# A nanobody against a bacterial phosphotransferase IIB subunit

The target, a lactose/cellobiose-specific IIB subunit: MKKILVACGTGMATSTMISEKIKGILEEKGIDCVINQCILSEIASNASNVDLIVTSMRVDEEYNAPVLLGTAFLTGINEEEATEKLLEILS

The starting nanobody: QVQLQESGGGVVGPGGSLRLACAFSGRTSSIFFMAWFRQTPGEERDFVAAILWSKGLTSYGDFVEGRFTITRDNAKNTVNLQMNFLKPEDTADYYCAAELKGDYGNFYKYWGQGTQVTVSS

Predicted complex (target, then binder):
């Protein structure tokens, strides 16, 4: 069971849309996951026990989990690279 | 398969409005996301807007700044882009794109031919 935190500064709609894309990809690959959402300022308090953090915008901070820029999952721009990184981190 | 056709492009003055429409047909019950993109010659394609078809949730590129609205019409199998307060910088070819359920990892596999929007003084 992989634990993913999706963090967004632009609102819950965008993070939900990114989460739906990620869930679809992982289901196709047979990777069980749970996805939680938060705002960017809450990452530190929510990230202590997650396998991956996905953000809707670039962040410079380091956390106890890998950080992936998730805009590609919404926009489809550089989506192959983002998908490869997603699967590399979670496999 | 899904087929997409854009319409509604044209020439308008600064501050004007246009409404783009994208009619789609084929496997319409399989739509996951619909989106609008734009491109100017010699530049990479820009993300304009997307809608999660099942829930109607929307997101926009930063340059939109509240000026555009993406909407869906399930009955007519169309997605629309209302464009207000148009600027010369909005001049581009506008493309409708679709992603189907089950095509995960193949983001926006289906594209229309584009419709030109020209904003001139």
């Amino acid at each position: 069971m992989k634990k993913i935190l999706v963090a967004c500064g632009t609102g819950m709609a965008t993070s939900t849309m990114i989460s739906e894309k990620i869930k679809g990809i992982l289901e196709e690959k047979g990777i069980d996951c749970v996805i939680n959402q938060c705002i960017l300022s809450e990452i530190a308090s929510n990230a202590s026990n997650v396998d991956l953090i996905v953000t809707s915008m670039r962040v410079d901070e380091e956390y106890n989990a890998p950080v992936l820029l998730g805009t590609a999952f919404l926009t489809g721009i550089n989506e192959e690279e983002a998908t490869e990184k997603l699967l590399e981190i979670l496999s | 398969q899904v087929q997409l056709q854009e319409s509604g492009g044209g020439v308008v003055g600064p501050g004007g409005s246009l409404r783009l429409a994208c009619a789609f047909s084929g496997r319409t019950s399989s739509i996951f996301f619909m989106a609008w993109f734009r491109q100017t010659p010699g530049e990479e394609r820009d993300f304009v807007a997307a809608i999660l078809w099942s829930k109607g949730l929307t997101s926009y590129g930063d340059f939109v700044e509240g000026r555009f609205t993406i909407t869906r019409d399930n009955a007519k199998n169309t997605v629309n882009l209302q464009m207000n307060f148009l600027k010369p910088e909005d001049t581009a070819d506008y493309y409708c794109a679709a992603e189907l359920k089950g095509d995960y990892g193949n983001f926006y596999k289906y594209w229309g031919q584009g419709t030109q929007v020209t904003v001139s003084s």

The site was a largely helical surface, with nonpolar target residues such as M17, I25 and L74 alongside charged E20, K21 and E79. All three nanobody CDRs reached it, as did the framework. Numbering is sequential along each chain and follows no antibody scheme.

All structures and binding effects here were computed, not measured, and may be mistaken. Each candidate was made from and compared with the parent, the best design up to that point.

## CDR3 beside target G76

The first change, F107K, replaced a CDR3 ring that lay against target I25, F73, G76 and E79. The predicted effect was positive, and this candidate became the parent. K107 touched only G76, while binder F33 shifted from target K21 to L74. Lysine may have suited the acidic surroundings of target E79, although no salt bridge appeared.

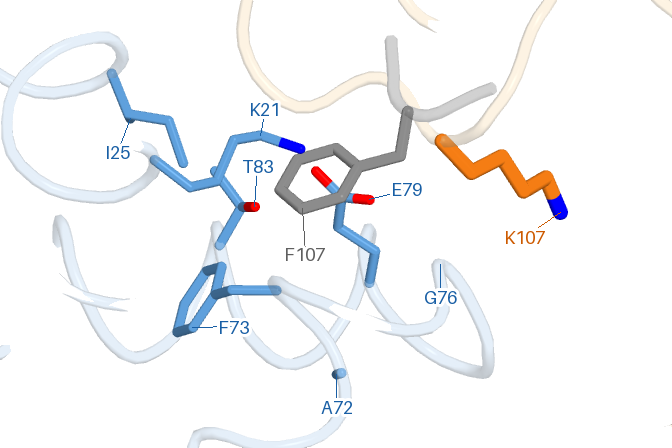
F107K near target I25, F73, G76 and E79, with the old side chain gray, the new one orange and target residues blue. Dashes in these pictures mark polar contacts in a single prediction; the text goes by what most predictions agree on, which may be fewer bonds.

## CDR1 and CDR2 along the M17 helix

In CDR1, F32 rested on target E20 and K21. Changing it to methionine, F32M, gave a much poorer predicted binder. M32 reached the same two residues, so the contacts alone did not explain the loss. A flat, rigid ring may have covered them better than a flexible chain.

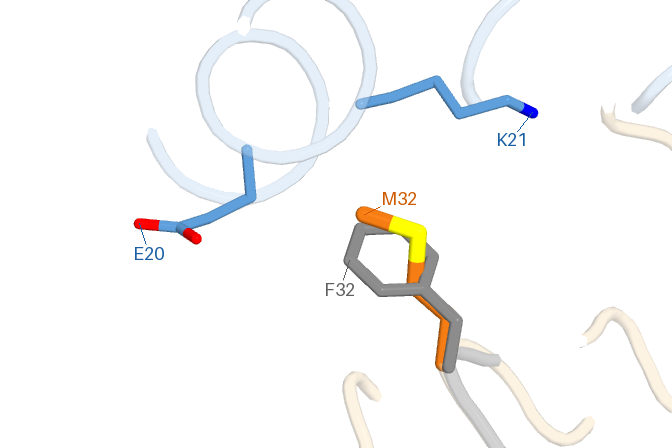
F32M beside target E20 and K21.

F32Y/L57I added a hydroxyl to that ring and altered a CDR2 leucine that touched target A13, T16 and M17. The predicted effect was strongly negative. I57 kept the leucine's partners, but Y32 traded its packing for a hydrogen bond to the target E20 backbone. Binder L52 lost target M17, and binder Y108 lost its bond to the target L74 backbone. This candidate could not separate the two changes.

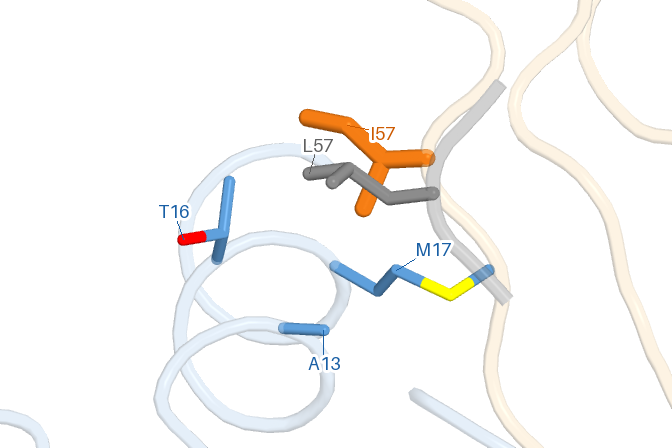
L57I with target A13, T16 and M17.

F33W enlarged the neighboring CDR1 ring, which sat on target M17 and L74. This was a far poorer predicted binder. W33 kept both partners and added target K21 and F73, so the wider contact brought no benefit. The indole may have been too bulky to sit comfortably there.

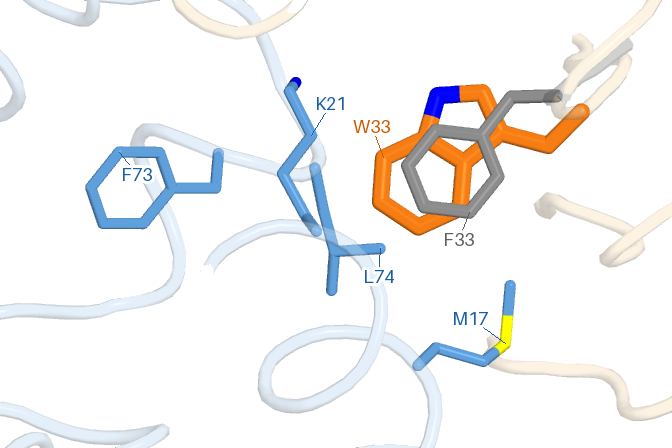
F33W among target M17, K21, F73 and L74.

## CDR3 near target I25 and E28

Y104R/G105R placed two arginines in CDR3. Y104 had lain against target I25, E28 and K29, while G105 had only grazed I25, E79, E80 and T83. Predicted binding was essentially unchanged, and the parent was retained. R104 merely brushed target E28, and R105 found no steady partner. The tyrosine's packing may have been dispensable, or added charge near the acidic patch may have offset its loss.

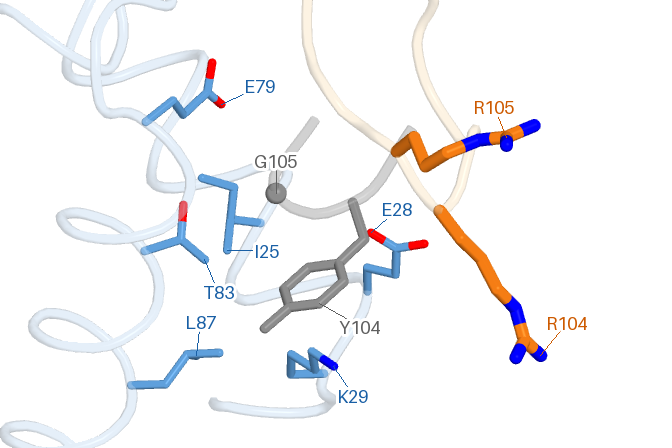
Y104R/G105R near target I25, E28, K29 and E79.

## Around target K21

F32Y was next made alone, at the ring covering target E20 and K21. The predicted effect was strongly negative. Y32 again gave up packing for a hydrogen bond to the E20 backbone, and binder F33 moved from target L74 to K21. The bond apparently did not repay the lost packing. F32Y was thus enough to account for the earlier double change, leaving the effect of L57I unknown.

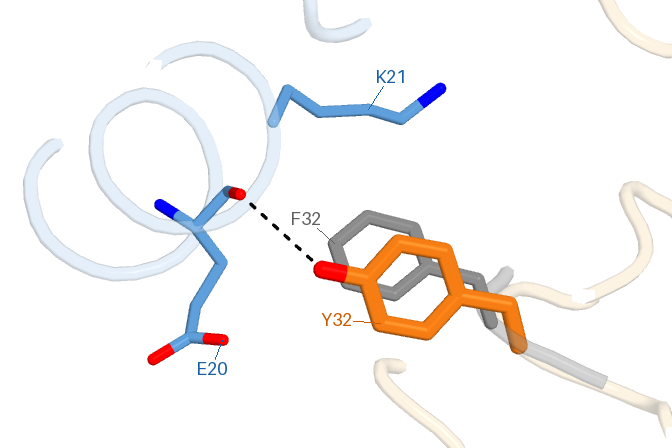
F32Y beside target E20 and K21.

E99Y/K107T altered two CDR3 residues. E99 had formed a salt bridge with target K21 but also lay near the like charge of target E79, and K107 had touched target G76. The candidate was a better predicted binder and became the parent. Y99 packed against and hydrogen-bonded to both K21 and E79, while T107 bonded to the G76 backbone. A neutral hydroxyl can both donate and accept hydrogen bonds, so tyrosine plausibly served both charges without the repulsion. The gain could not be divided between the two changes.

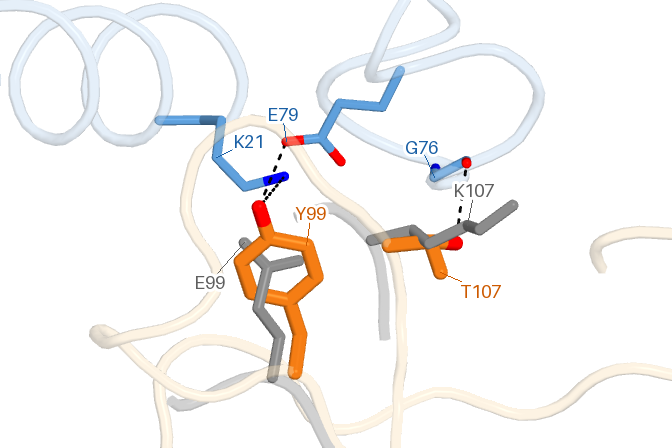
E99Y/K107T with target K21, G76 and E79.

## The CDR3 backbone at target E79

In this parent, the backbone of binder G105 hydrogen-bonded to target E79. G105N, which added a polar side chain there, was a much poorer predicted binder. N105 had no lasting target contact, and binder T107 lost its bond to target G76. Glycine may have permitted a loop shape that supported both bonds. The earlier tolerance of arginine had come in a parent lacking them.

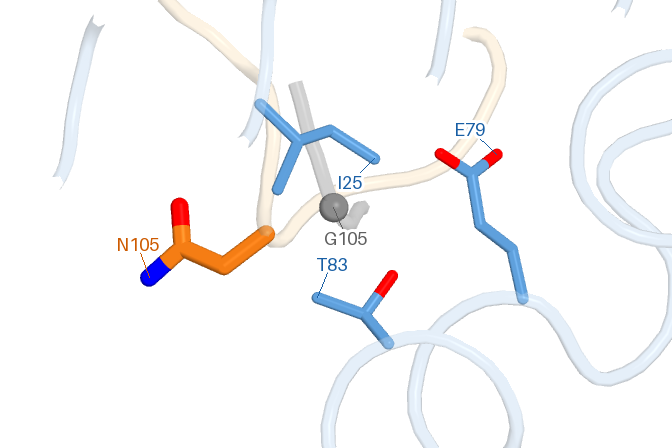
G105N near target I25, E79 and T83.

## CDR2 over target M17

L52V shortened a CDR2 side chain that lay on target M17 and E20. The predicted effect was strongly negative. The complex could not be modelled with confidence, so no new contacts could be assigned. Valine may simply have lacked the reach of leucine.

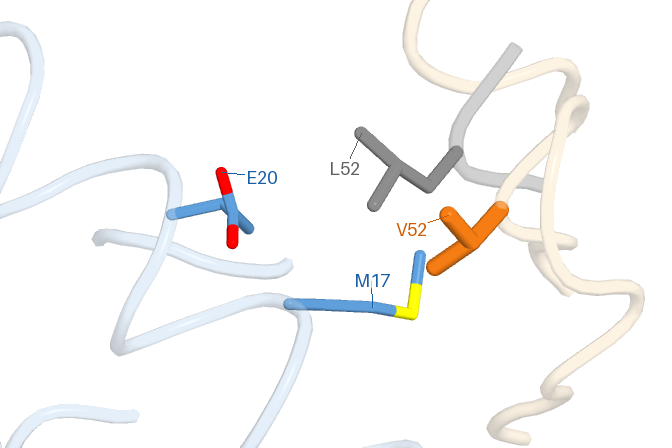
L52V near target M17 and E20.

## Where CDR1 and CDR3 met the target

Y99F/G105T removed the hydroxyl bonded to target K21 and E79 and replaced the glycine whose backbone bonded to E79. A far poorer predicted binder resulted. F99 retained only packing on K21, and T105 made glancing contacts. Binder T107 switched its hydrogen bonding from target G76 to K21 and E79, apparently without making up the loss. Either change could have been responsible.

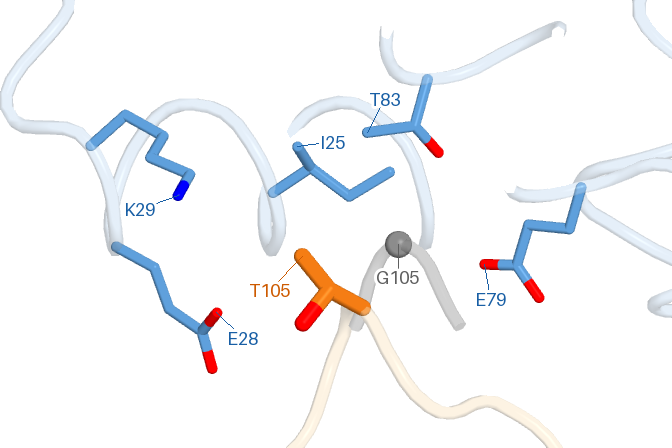
G105T near target I25, E28, E79 and T83.

F33L/G102K replaced the CDR1 ring, now on target M17, K21 and L74, and a CDR3 glycine that skimmed target E28. The predicted effect was strongly negative. L33 scarcely reached M17 and L74, K102 only skimmed E28, and binder G105 lost its bond to target E79. Leucine probably underfilled the ring's space, although the lysine may also have disturbed CDR3.

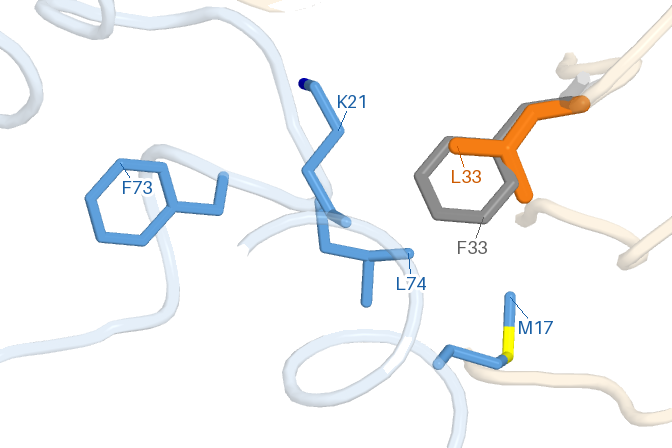
F33L among target M17, K21, F73 and L74.

F32T/Y99W changed the ring on target E20 and K21 together with the tyrosine linking target K21 and E79. This candidate was a much poorer predicted binder. T32 made no steady contact, W99 kept only packing on K21, and binder G105 lost its bond to E79. Both substitutions removed interactions, so neither could be blamed alone.

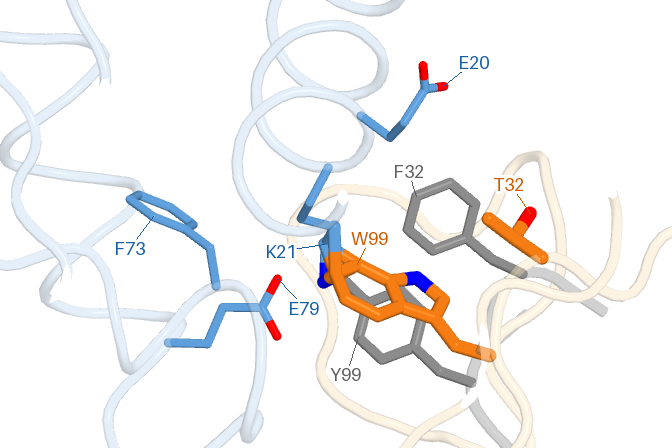
F32T/Y99W with target E20, K21, F73 and E79.

## CDR2 packing and the CDR3 loop

L57F/G105A enlarged the leucine on target A13, T16 and M17 and added a methyl group to the glycine bonded to target E79. The predicted effect was strongly negative. F57 kept the same partners, whereas A105 lost steady contact and binder T107 lost its bond to target G76. The resemblance to G105N pointed toward the alanine, but a cost from L57F could not be excluded.

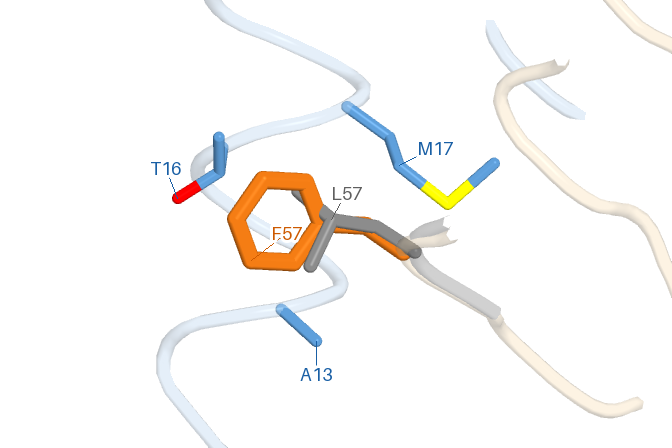
L57F with target A13, T16 and M17.

A50 in CDR2 only lightly touched target M17 and L74. Enlarging it, A50L, produced a far poorer predicted binder. L50 packed on both residues, but three binder neighbors lost interactions: F33 with target K21, F47 with target L74, and S59 its hydrogen bond to target T14. The leucine probably crowded an already fitted surface.

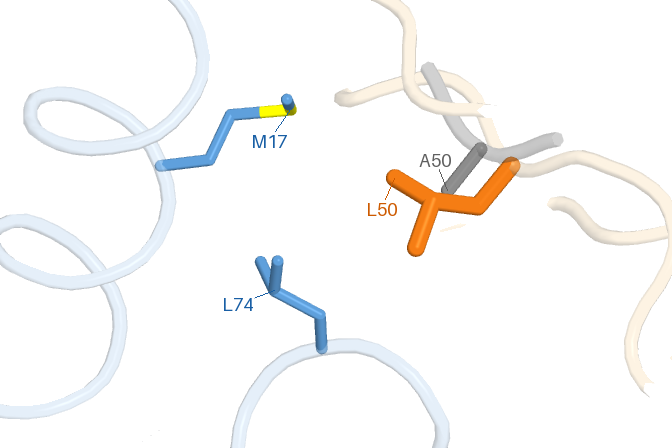
A50L beside target M17 and L74.

G105H put an imidazole on the glycine whose backbone bonded to target E79. The predicted effect was strongly negative. H105 lost that bond and found no stable contact in return. As with asparagine, this suggested that the parent's loop relied on glycine's backbone freedom.

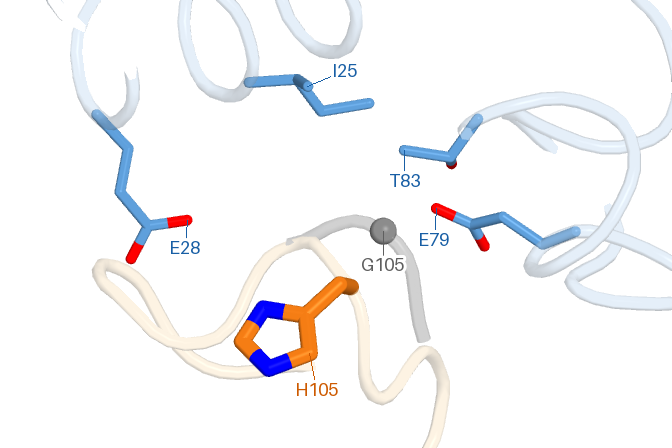
G105H near target I25, E28, E79 and T83.

Y99W alone replaced the tyrosine that packed on and bonded to target K21 and E79. It gave a much poorer predicted binder. W99 still packed on both but hydrogen-bonded to neither. Binder G105 also lost its bond to E79, although the backbone of binder T107 gained one. A larger ring apparently could not stand in for a well-placed hydroxyl.

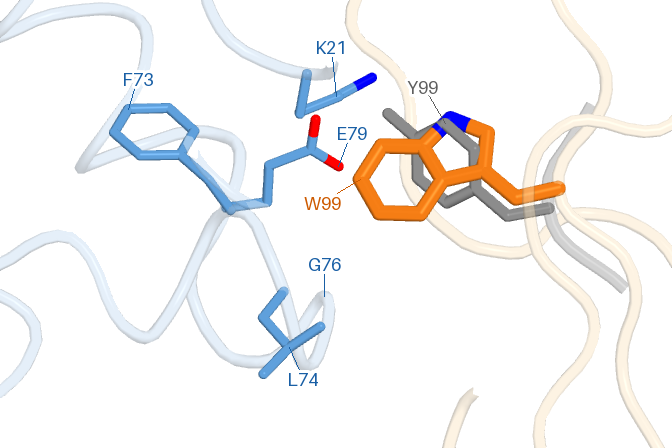
Y99W with target K21, F73, G76 and E79.

## The resulting interface

The best design was the E99Y/K107T candidate, which differed from the start by E99Y/F107T. It was a far better predicted binder than the starting nanobody, and its interface was modelled with confidence.

Its sequence: QVQLQESGGGVVGPGGSLRLACAFSGRTSSIFFMAWFRQTPGEERDFVAAILWSKGLTSYGDFVEGRFTITRDNAKNTVNLQMNFLKPEDTADYYCAAYLKGDYGNTYKYWGQGTQVTVSS

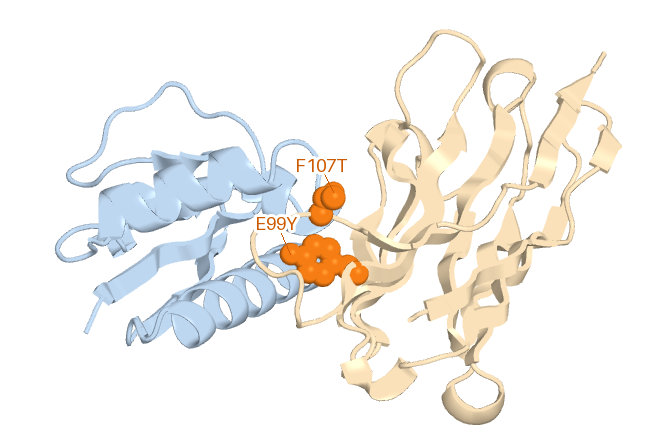
The final complex, with the target pale blue, the binder pale orange and side chains differing from the start as orange spheres.

The predictions favored closely fitted nonpolar side chains over target M17, L74 and the stems of E20 and K21: phenylalanine at binder 32 and 33, leucine at 52 and a small alanine at 50. Binder F47, K55, L57, S59 and Y108 supplied further packing and polar contacts, but none was changed alone.

Around target K21, G76 and E79, the predictions favored neutral hydrogen bonding, with tyrosine at binder 99, threonine at 107 and, in that setting, glycine at 105. They argued against extra bulk at 33, 50 or 99, a hydroxyl or flexible chain at 32, a shorter residue at 52, and a side chain at 105 once its backbone had engaged target E79.